Side-chain replacements in a nanobody designed against a DUF370 protein

The target is a DUF370 domain-containing protein from Eubacteriales: MNIYFYKIKIVWVIDLYLHLGGDEIVNIKDIVAIMDIEKTTLSPLTREFLKMAEEEGFIKTIIDGEIPKSFIVAYKNGMQVIYLSPLSVTTLYRRYKKLEMLRRQAIG

The starting nanobody, numbered sequentially along its chain, is: QVQLVESGGGLVQAGGSLRLSCAASGRSRYPYNMAWFRQAPGKEREFVAAVALNYVTEYADSVKGRFTISRDNAKNTVFLQMNSLKPEDTAVYYCAAGKSILPRTKESDYKYWGQGTQVTVSS

Predicted structure:
Amino acid sequence: MNIYFYKIKIVWVIDLYLHLGGDEIVNIKDIVAIMDIEKTTLSPLTREFLKMAEEEGFIKTIIDGEIPKSFIVAYKNGMQVIYLSPLSVTTLYRRYKKLEMLRRQAIG
Amino acid sequence: QVQLVESGGGLVQAGGSLRLSCAASGRSRYPYNMAWFRQAPGKEREFVAAVALNYVTEYADSVKGRFTISRDNAKNTVFLQMNSLKPEDTAVYYCAAGKSILPRTKESDYKYWGQGTQVTVSS
């Protein structure tokens, strides 16, 4: 007698949000990259990427009047957003790694 | 609400040098990119040089190697050191400021403009 059972994998997705400064939060699942503006814009490829993003209207400045230190590449509902954050890459990446660890532990 | 005031223009002989300054002031004091444009009589205004907050620069081909743009973020001031001046550099030079983290080269990339300072290079 063969017993066939079908397991429905119910993945409990926990929404964890990274605070980017000011009032801006982003779901960590949507984050593609967190980059240092000063160091990465030394590369012509990075400058070309950001130029295209500015021209296409993808840039969102988190705090107007503060000098941005990082940019965060995200995809939300199929739309690209590039956040300009006054927080350092070191601060953002440390917080992101903590949230990612919590997400992995909750999934199991 | 950024006000830009240029200074340092004048009359100079060909081969000479001038240093232009542009002070930014106002309630919002963080123009990300700053630039110089120039307009000669009977010509359209053209890009000269730009600098971003992180000191990355762009230059028009006609001025590369002769002009140097720089900025002092503490004083919110941009400079244009013009060396080896030629009569064709004669123009009104305009300071411009924008909100891009990159040194942009199009006039439409800049929101705030100064009144200009005259540079005249004699033969």

All structures and binding outcomes here are computed predictions, not measurements.

1. Problem: Is the mutant with Tyr30 to Leu and Arg104 to Tyr predicted to be deleterious to binding? Solution: Yes, so the starting design remains the baseline, the best design so far. In that design, Tyr30 in CDR1 rests against target Gly65 and Ile67, and Arg104 in CDR3 forms salt bridges with target Glu54 and Glu55. The mutant cannot be placed reliably on the target. Losing the positive charge is a plausible cause, though either replacement could contribute.

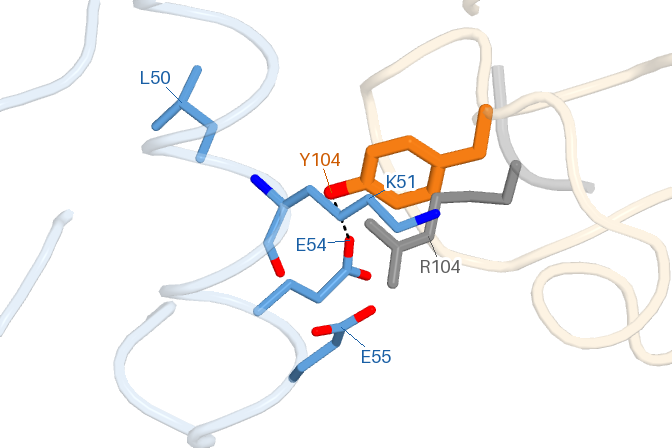
Arg104 to Tyr beside target Leu50, Lys51, Glu54 and Glu55, with the old side chain gray, the new one orange and target residues blue. Each close-up shows one of several predicted models, with close polar atoms joined by dashes; the description keeps to bonds found in a majority of the models.

2. Problem: Characterise the effect of Ser100 to Asn with Arg104 to Glu. Solution: Very unfavourable: predicted binding suffers greatly, and both are dropped. Ser100 in CDR3 normally hydrogen-bonds to target Glu54. The mutant's binding position is uncertain, but an acid at 104 would probably repel the two glutamates that arginine attracts.

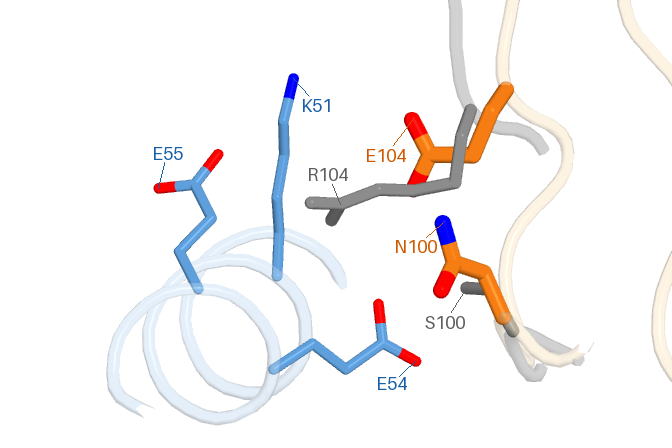
Ser100 to Asn and Arg104 to Glu, with target Lys51, Glu54 and Glu55.

3. Problem: With Pro31 to Ile and Val56 to Asn, would the nanobody lose grip? Solution: No, its predicted grip stays about the same, and the baseline stands. Neither residue at 31 touches the target consistently. In CDR2, Val56 leans on target Arg47, whereas Asn56 hydrogen-bonds to target Thr41, perhaps an even trade. Binder Tyr30 also exchanges target Ile67 for Asp64.

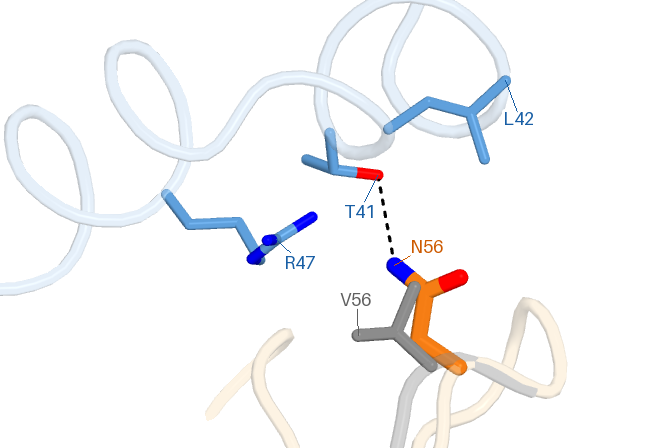
Val56 to Asn, with target Thr41, Leu42 and Arg47.

4. Problem: Is there any binding benefit from Leu102 to Pro with Arg104 to Asn? Solution: None; the pair is a severe predicted liability and is discarded. Leu102 in CDR3 nestles against target Arg47, Leu50 and Lys51. No dependable complex emerges for the mutant. Proline may distort the loop, and asparagine cannot form the salt bridges.

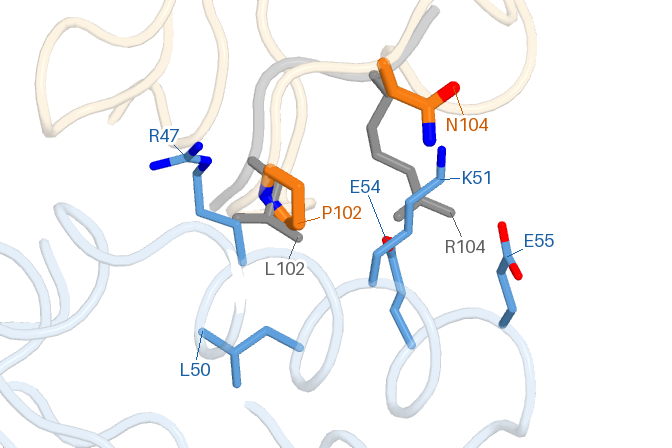
Leu102 to Pro and Arg104 to Asn, with target Arg47, Leu50, Lys51, Glu54 and Glu55.

5. Problem: Is the mutant with Ile101 to Leu and Leu102 to Tyr a poorer binder than the baseline? Solution: Yes, far poorer in prediction, so neither is kept. Ile101 touches target Leu50 and Leu84, and its backbone hydrogen-bonds to target Glu54. The mutant has no trustworthy placement, suggesting that this hydrophobic stretch is sensitive to shape or bulk.

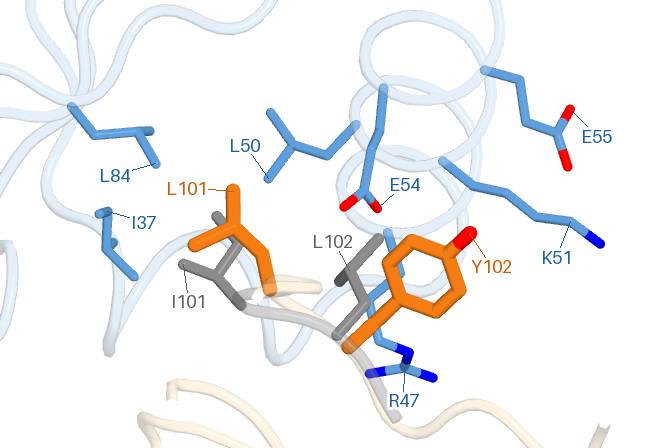
Ile101 to Leu and Leu102 to Tyr, with target Ile37, Arg47, Leu50, Lys51, Glu54 and Leu84.

6. Problem: Keep, cut or indifferent: Tyr30 to Trp with Arg104 to Lys? Solution: Cut; predicted binding worsens. Trp30 retains target Gly65 and Ile67 and adds a backbone-to-backbone hydrogen bond with Gly65. Lys104 pairs with target Glu54 alone, so arginine's broader charged head may matter for spanning both glutamates.

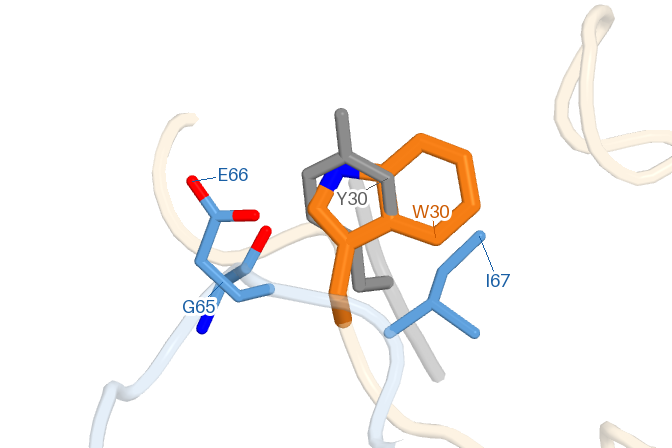
Tyr30 to Trp, with target Gly65, Glu66 and Ile67.

7. Problem: Is Asn54 to Tyr with Asp109 to Arg deleterious to binding? Solution: No, it is predicted to be advantageous and becomes the baseline. In CDR2, Asn54 touches target Glu38 and hydrogen-bonds to Thr41; Tyr54 covers target Ile37 and Glu38 and hydrogen-bonds to the Pro68 backbone. In CDR3, Asp109 has no lasting contact, whereas Arg109 forms a salt bridge with target Glu55. Either gain could offset two losses: binder Tyr30's contact with target Gly65 and binder Ile101's backbone hydrogen bond. Binder Leu102 also picks up target Thr41.

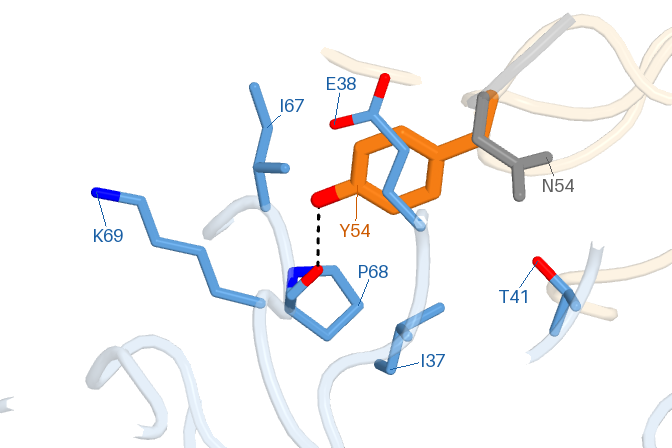
Asn54 to Tyr, with target Ile37, Glu38, Thr41, Ile67, Pro68 and Lys69.

8. Problem: Characterise the effect of Tyr30 to Phe with Tyr32 to Phe. Solution: Unfavourable: modelled binding suffers, and both tyrosines stay. Position 30 shifts from target Ile67 to Gly65. Phe32 keeps target Pro68 but loses tyrosine's hydrogen bond to the Glu66 backbone. Which CDR1 change is costly remains unclear.

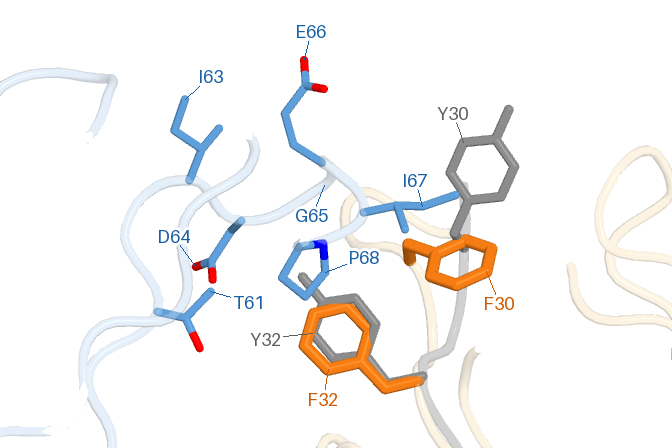
Tyr30 to Phe and Tyr32 to Phe, with target Thr61 and Ile63 through Pro68.

9. Problem: With Tyr32 to Lys and Leu102 to Pro, would the nanobody lose grip? Solution: Yes, its predicted grip loosens sharply, and the mutant is rejected. Its placement is unresolved. Lysine puts a charge where a ring meets target Pro68, and proline again removes the leucine that contacts four target residues.

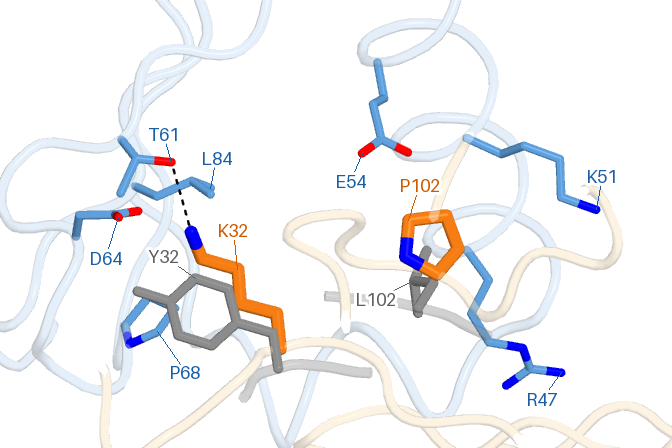
Tyr32 to Lys and Leu102 to Pro, with target Arg47, Lys51, Glu54, Thr61, Asp64, Pro68 and Leu84.

10. Problem: Is there any benefit from Tyr54 to His with Leu102 to Glu? Solution: None; predicted binding falls steeply, and neither is retained. No convincing complex forms. Histidine offers less surface to target Ile37, while glutamate, despite target Arg47 and Lys51 nearby, probably suits the hydrophobic Leu50 poorly.

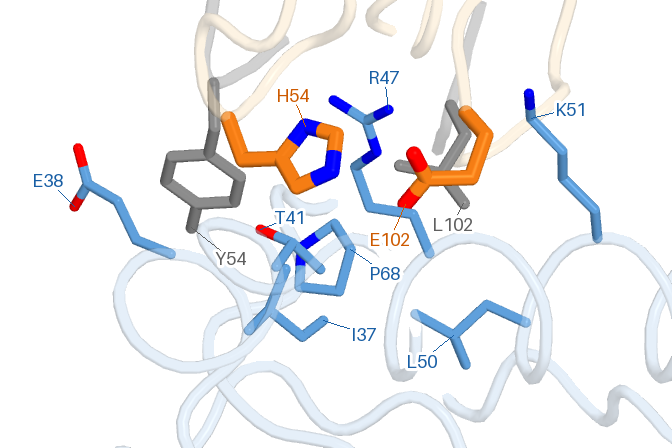
Tyr54 to His and Leu102 to Glu, with target Ile37, Glu38, Thr41, Arg47, Leu50, Lys51 and Pro68.

11. Problem: Is the mutant with Ser100 to Thr and Arg104 to Gln a poorer binder? Solution: Yes, much poorer in prediction, so the baseline holds. Thr100 touches target Glu54 without serine's hydrogen bond. Gln104 offers that glutamate a hydrogen bond in place of two salt bridges and a contact with target Lys51. These weaker polar interactions probably explain the decline.

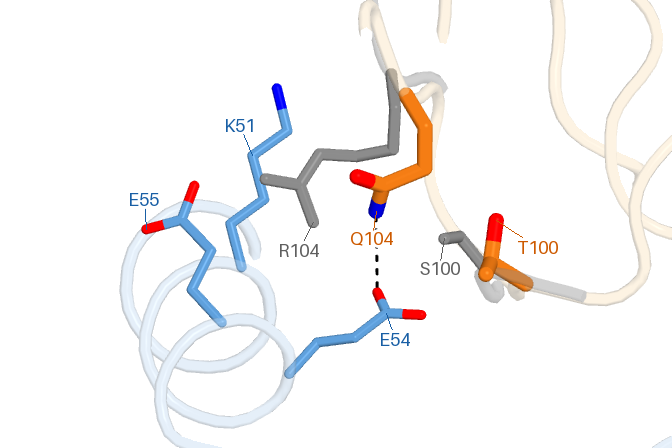
Ser100 to Thr and Arg104 to Gln, with target Lys51, Glu54 and Glu55.

12. Problem: What is the call on Tyr54 to Trp with Leu102 to His? Solution: Cut; computed binding worsens greatly. Trp54 touches target Ile37, Thr41 and Pro68 but lacks tyrosine's hydrogen bond. His102 hydrogen-bonds to target Glu54 while abandoning Thr41, Arg47 and Leu50, and binder Ile101 shifts off target Leu84. The new contacts apparently cannot replace the original fit.

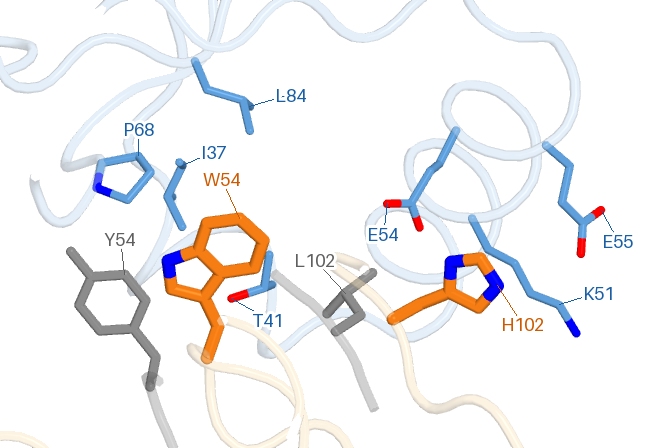
Tyr54 to Trp and Leu102 to His, with target Ile37, Thr41, Lys51, Glu54, Glu55, Pro68 and Leu84.

13. Problem: Is Arg104 to Met with Arg109 to Lys deleterious? Solution: Yes, it is predicted to be, and both arginines stay. Met104 merely rests on target Glu54. Lys109 touches target Glu55 and hydrogen-bonds to the Glu54 backbone. All three salt bridges to these glutamates disappear, the likely cause.

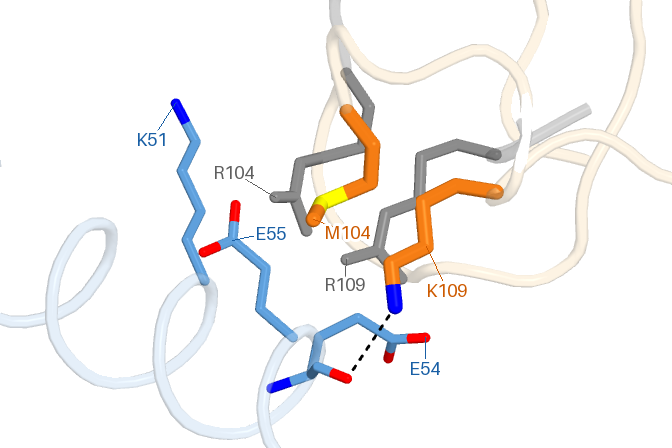
Arg104 to Met and Arg109 to Lys, with target Lys51, Glu54 and Glu55.

14. Problem: Characterise the effect of Arg29 to Ser with Leu53 to Ile. Solution: Favourable: predicted binding improves, giving a new baseline. Position 29 in CDR1 only grazes the target either way, and position 53 in CDR2 keeps target Ile67. The benefit may be indirect, since binder Tyr32 gains a hydrogen bond to the target's Asp64 backbone and binder Tyr54 reaches target Ile67.

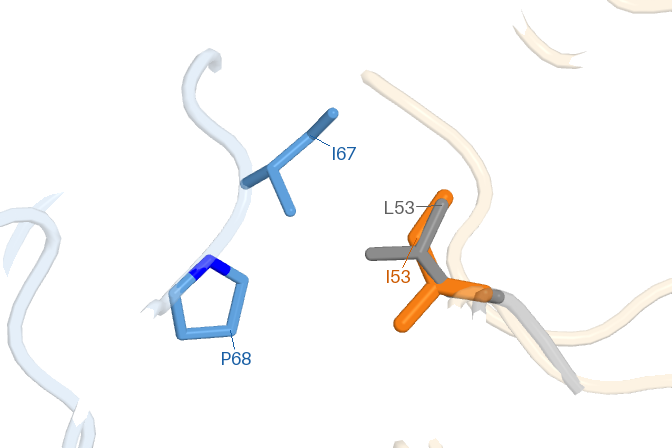
Leu53 to Ile, with target Ile67 and Pro68.

15. Problem: With Leu102 to Val and Lys111 to Asp, would the nanobody lose grip? Solution: No, its expected grip is essentially unchanged, and the baseline is retained. Val102 keeps target Thr41, Arg47 and Lys51 but gives up Leu50, which binder Ile101 picks up. A smaller aliphatic residue thus seems tolerable. Position 111 makes no regular contact with either charge.

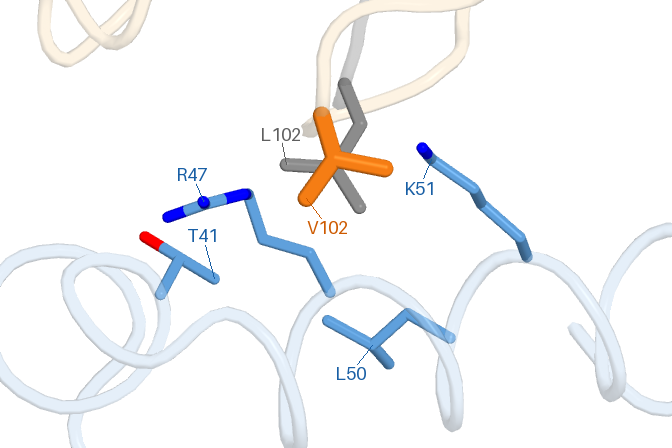
Leu102 to Val, with target Thr41, Arg47, Leu50 and Lys51.

16. Problem: Is there any benefit from Ser29 to Glu with Tyr54 to Arg? Solution: None; this is a major predicted liability and is set aside. Glu29 loses serine's faint contact with target Asp64, and binder Tyr32 loses its hydrogen bond there. Arg54 gains a salt bridge with target Glu38 but forfeits Ile67 and the Pro68 hydrogen bond. Tyrosine's fit may be worth more than the charge pair.

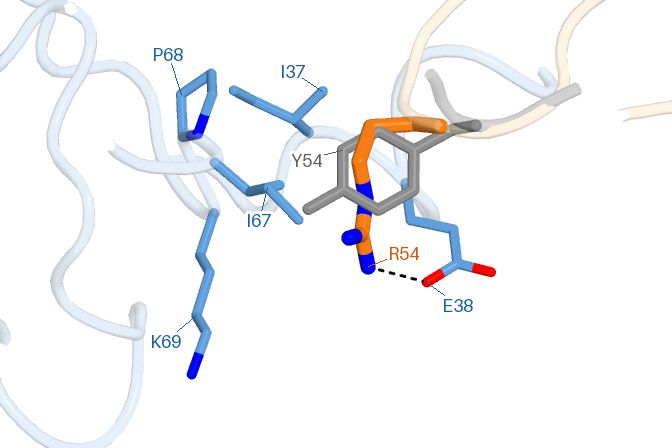
Tyr54 to Arg, with target Ile37, Glu38, Ile67, Pro68 and Lys69.

17. Problem: Is the mutant with Tyr54 to Glu and Leu102 to Asn a poorer binder? Solution: Yes, far poorer as modelled, and it is discarded. It finds no reliable position. An acid at binder position 54 could repel target Glu38, and asparagine lacks leucine's hydrophobic surface.

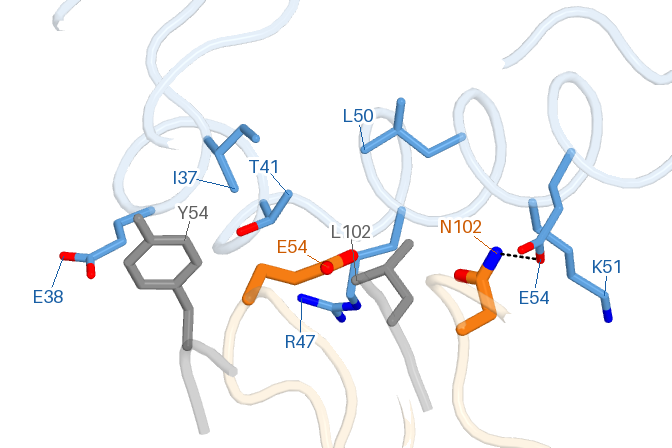
Tyr54 to Glu and Leu102 to Asn, with target Ile37, Glu38, Thr41, Arg47, Leu50, Lys51 and Glu54.

18. Problem: Keep, cut or indifferent: Tyr32 to Leu with Val56 to Asn? Solution: Keep; predicted binding improves. Leu32 retains target Pro68 but gives up Thr61 and hydrogen bonds to the Ile63, Asp64 and Glu66 backbones. Asn56 rests on target Arg47, as valine does. These contacts do not explain the gain. Asn56 also appears in the neutral third mutant, but with a different partner and baseline, so credit stays unassigned.

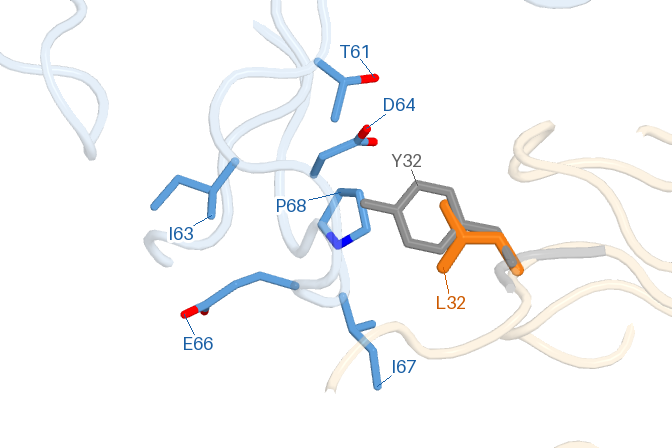
Tyr32 to Leu, with target Thr61, Ile63, Asp64, Glu66, Ile67 and Pro68.

This last mutant is the best overall, with a confidently modelled interface and far better predicted binding than the start. It carries Arg29 to Ser, Tyr32 to Leu, Leu53 to Ile, Asn54 to Tyr, Val56 to Asn and Asp109 to Arg: QVQLVESGGGLVQAGGSLRLSCAASGRSSYPLNMAWFRQAPGKEREFVAAVAIYYNTEYADSVKGRFTISRDNAKNTVFLQMNSLKPEDTAVYYCAAGKSILPRTKESRYKYWGQGTQVTVSS

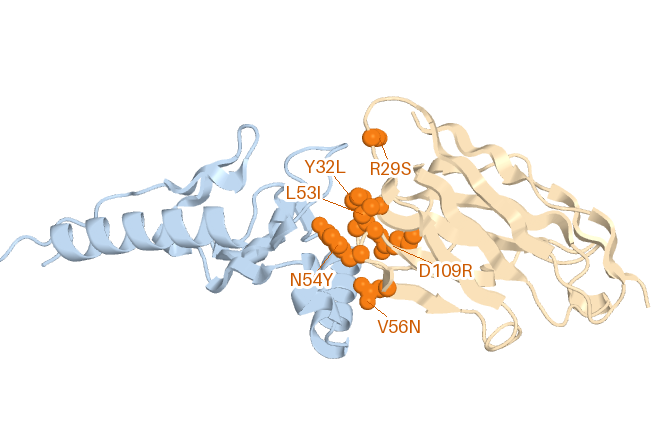
The final complex, with the target pale blue, the binder pale orange and side chains that differ from the start as orange spheres.

Although replacements come in pairs, the predictions favour a consistent pattern. The target's helical Glu54 and Glu55 suit arginines at binder positions 104 and 109, with binder Ser100 supplying a hydrogen bond. Its hydrophobic surfaces suit aliphatic residues: binder Ile101 against target Ile37, Pro68 and Leu84, and leucine or valine at 102 near target Thr41, Arg47 and Lys51. Binder Tyr54 links target Ile37 and Glu38 to the Ile67–Pro68 loop, which binder Tyr30, Leu32 and Ile53 also cover. Binder Asn56 and Glu58 meet target Arg47 and Lys51, respectively.

The predictions argue against replacing Arg104, even with lysine, against exchanging Tyr54 for a charged residue or another ring, and against proline, aromatic, polar or acidic residues at 102.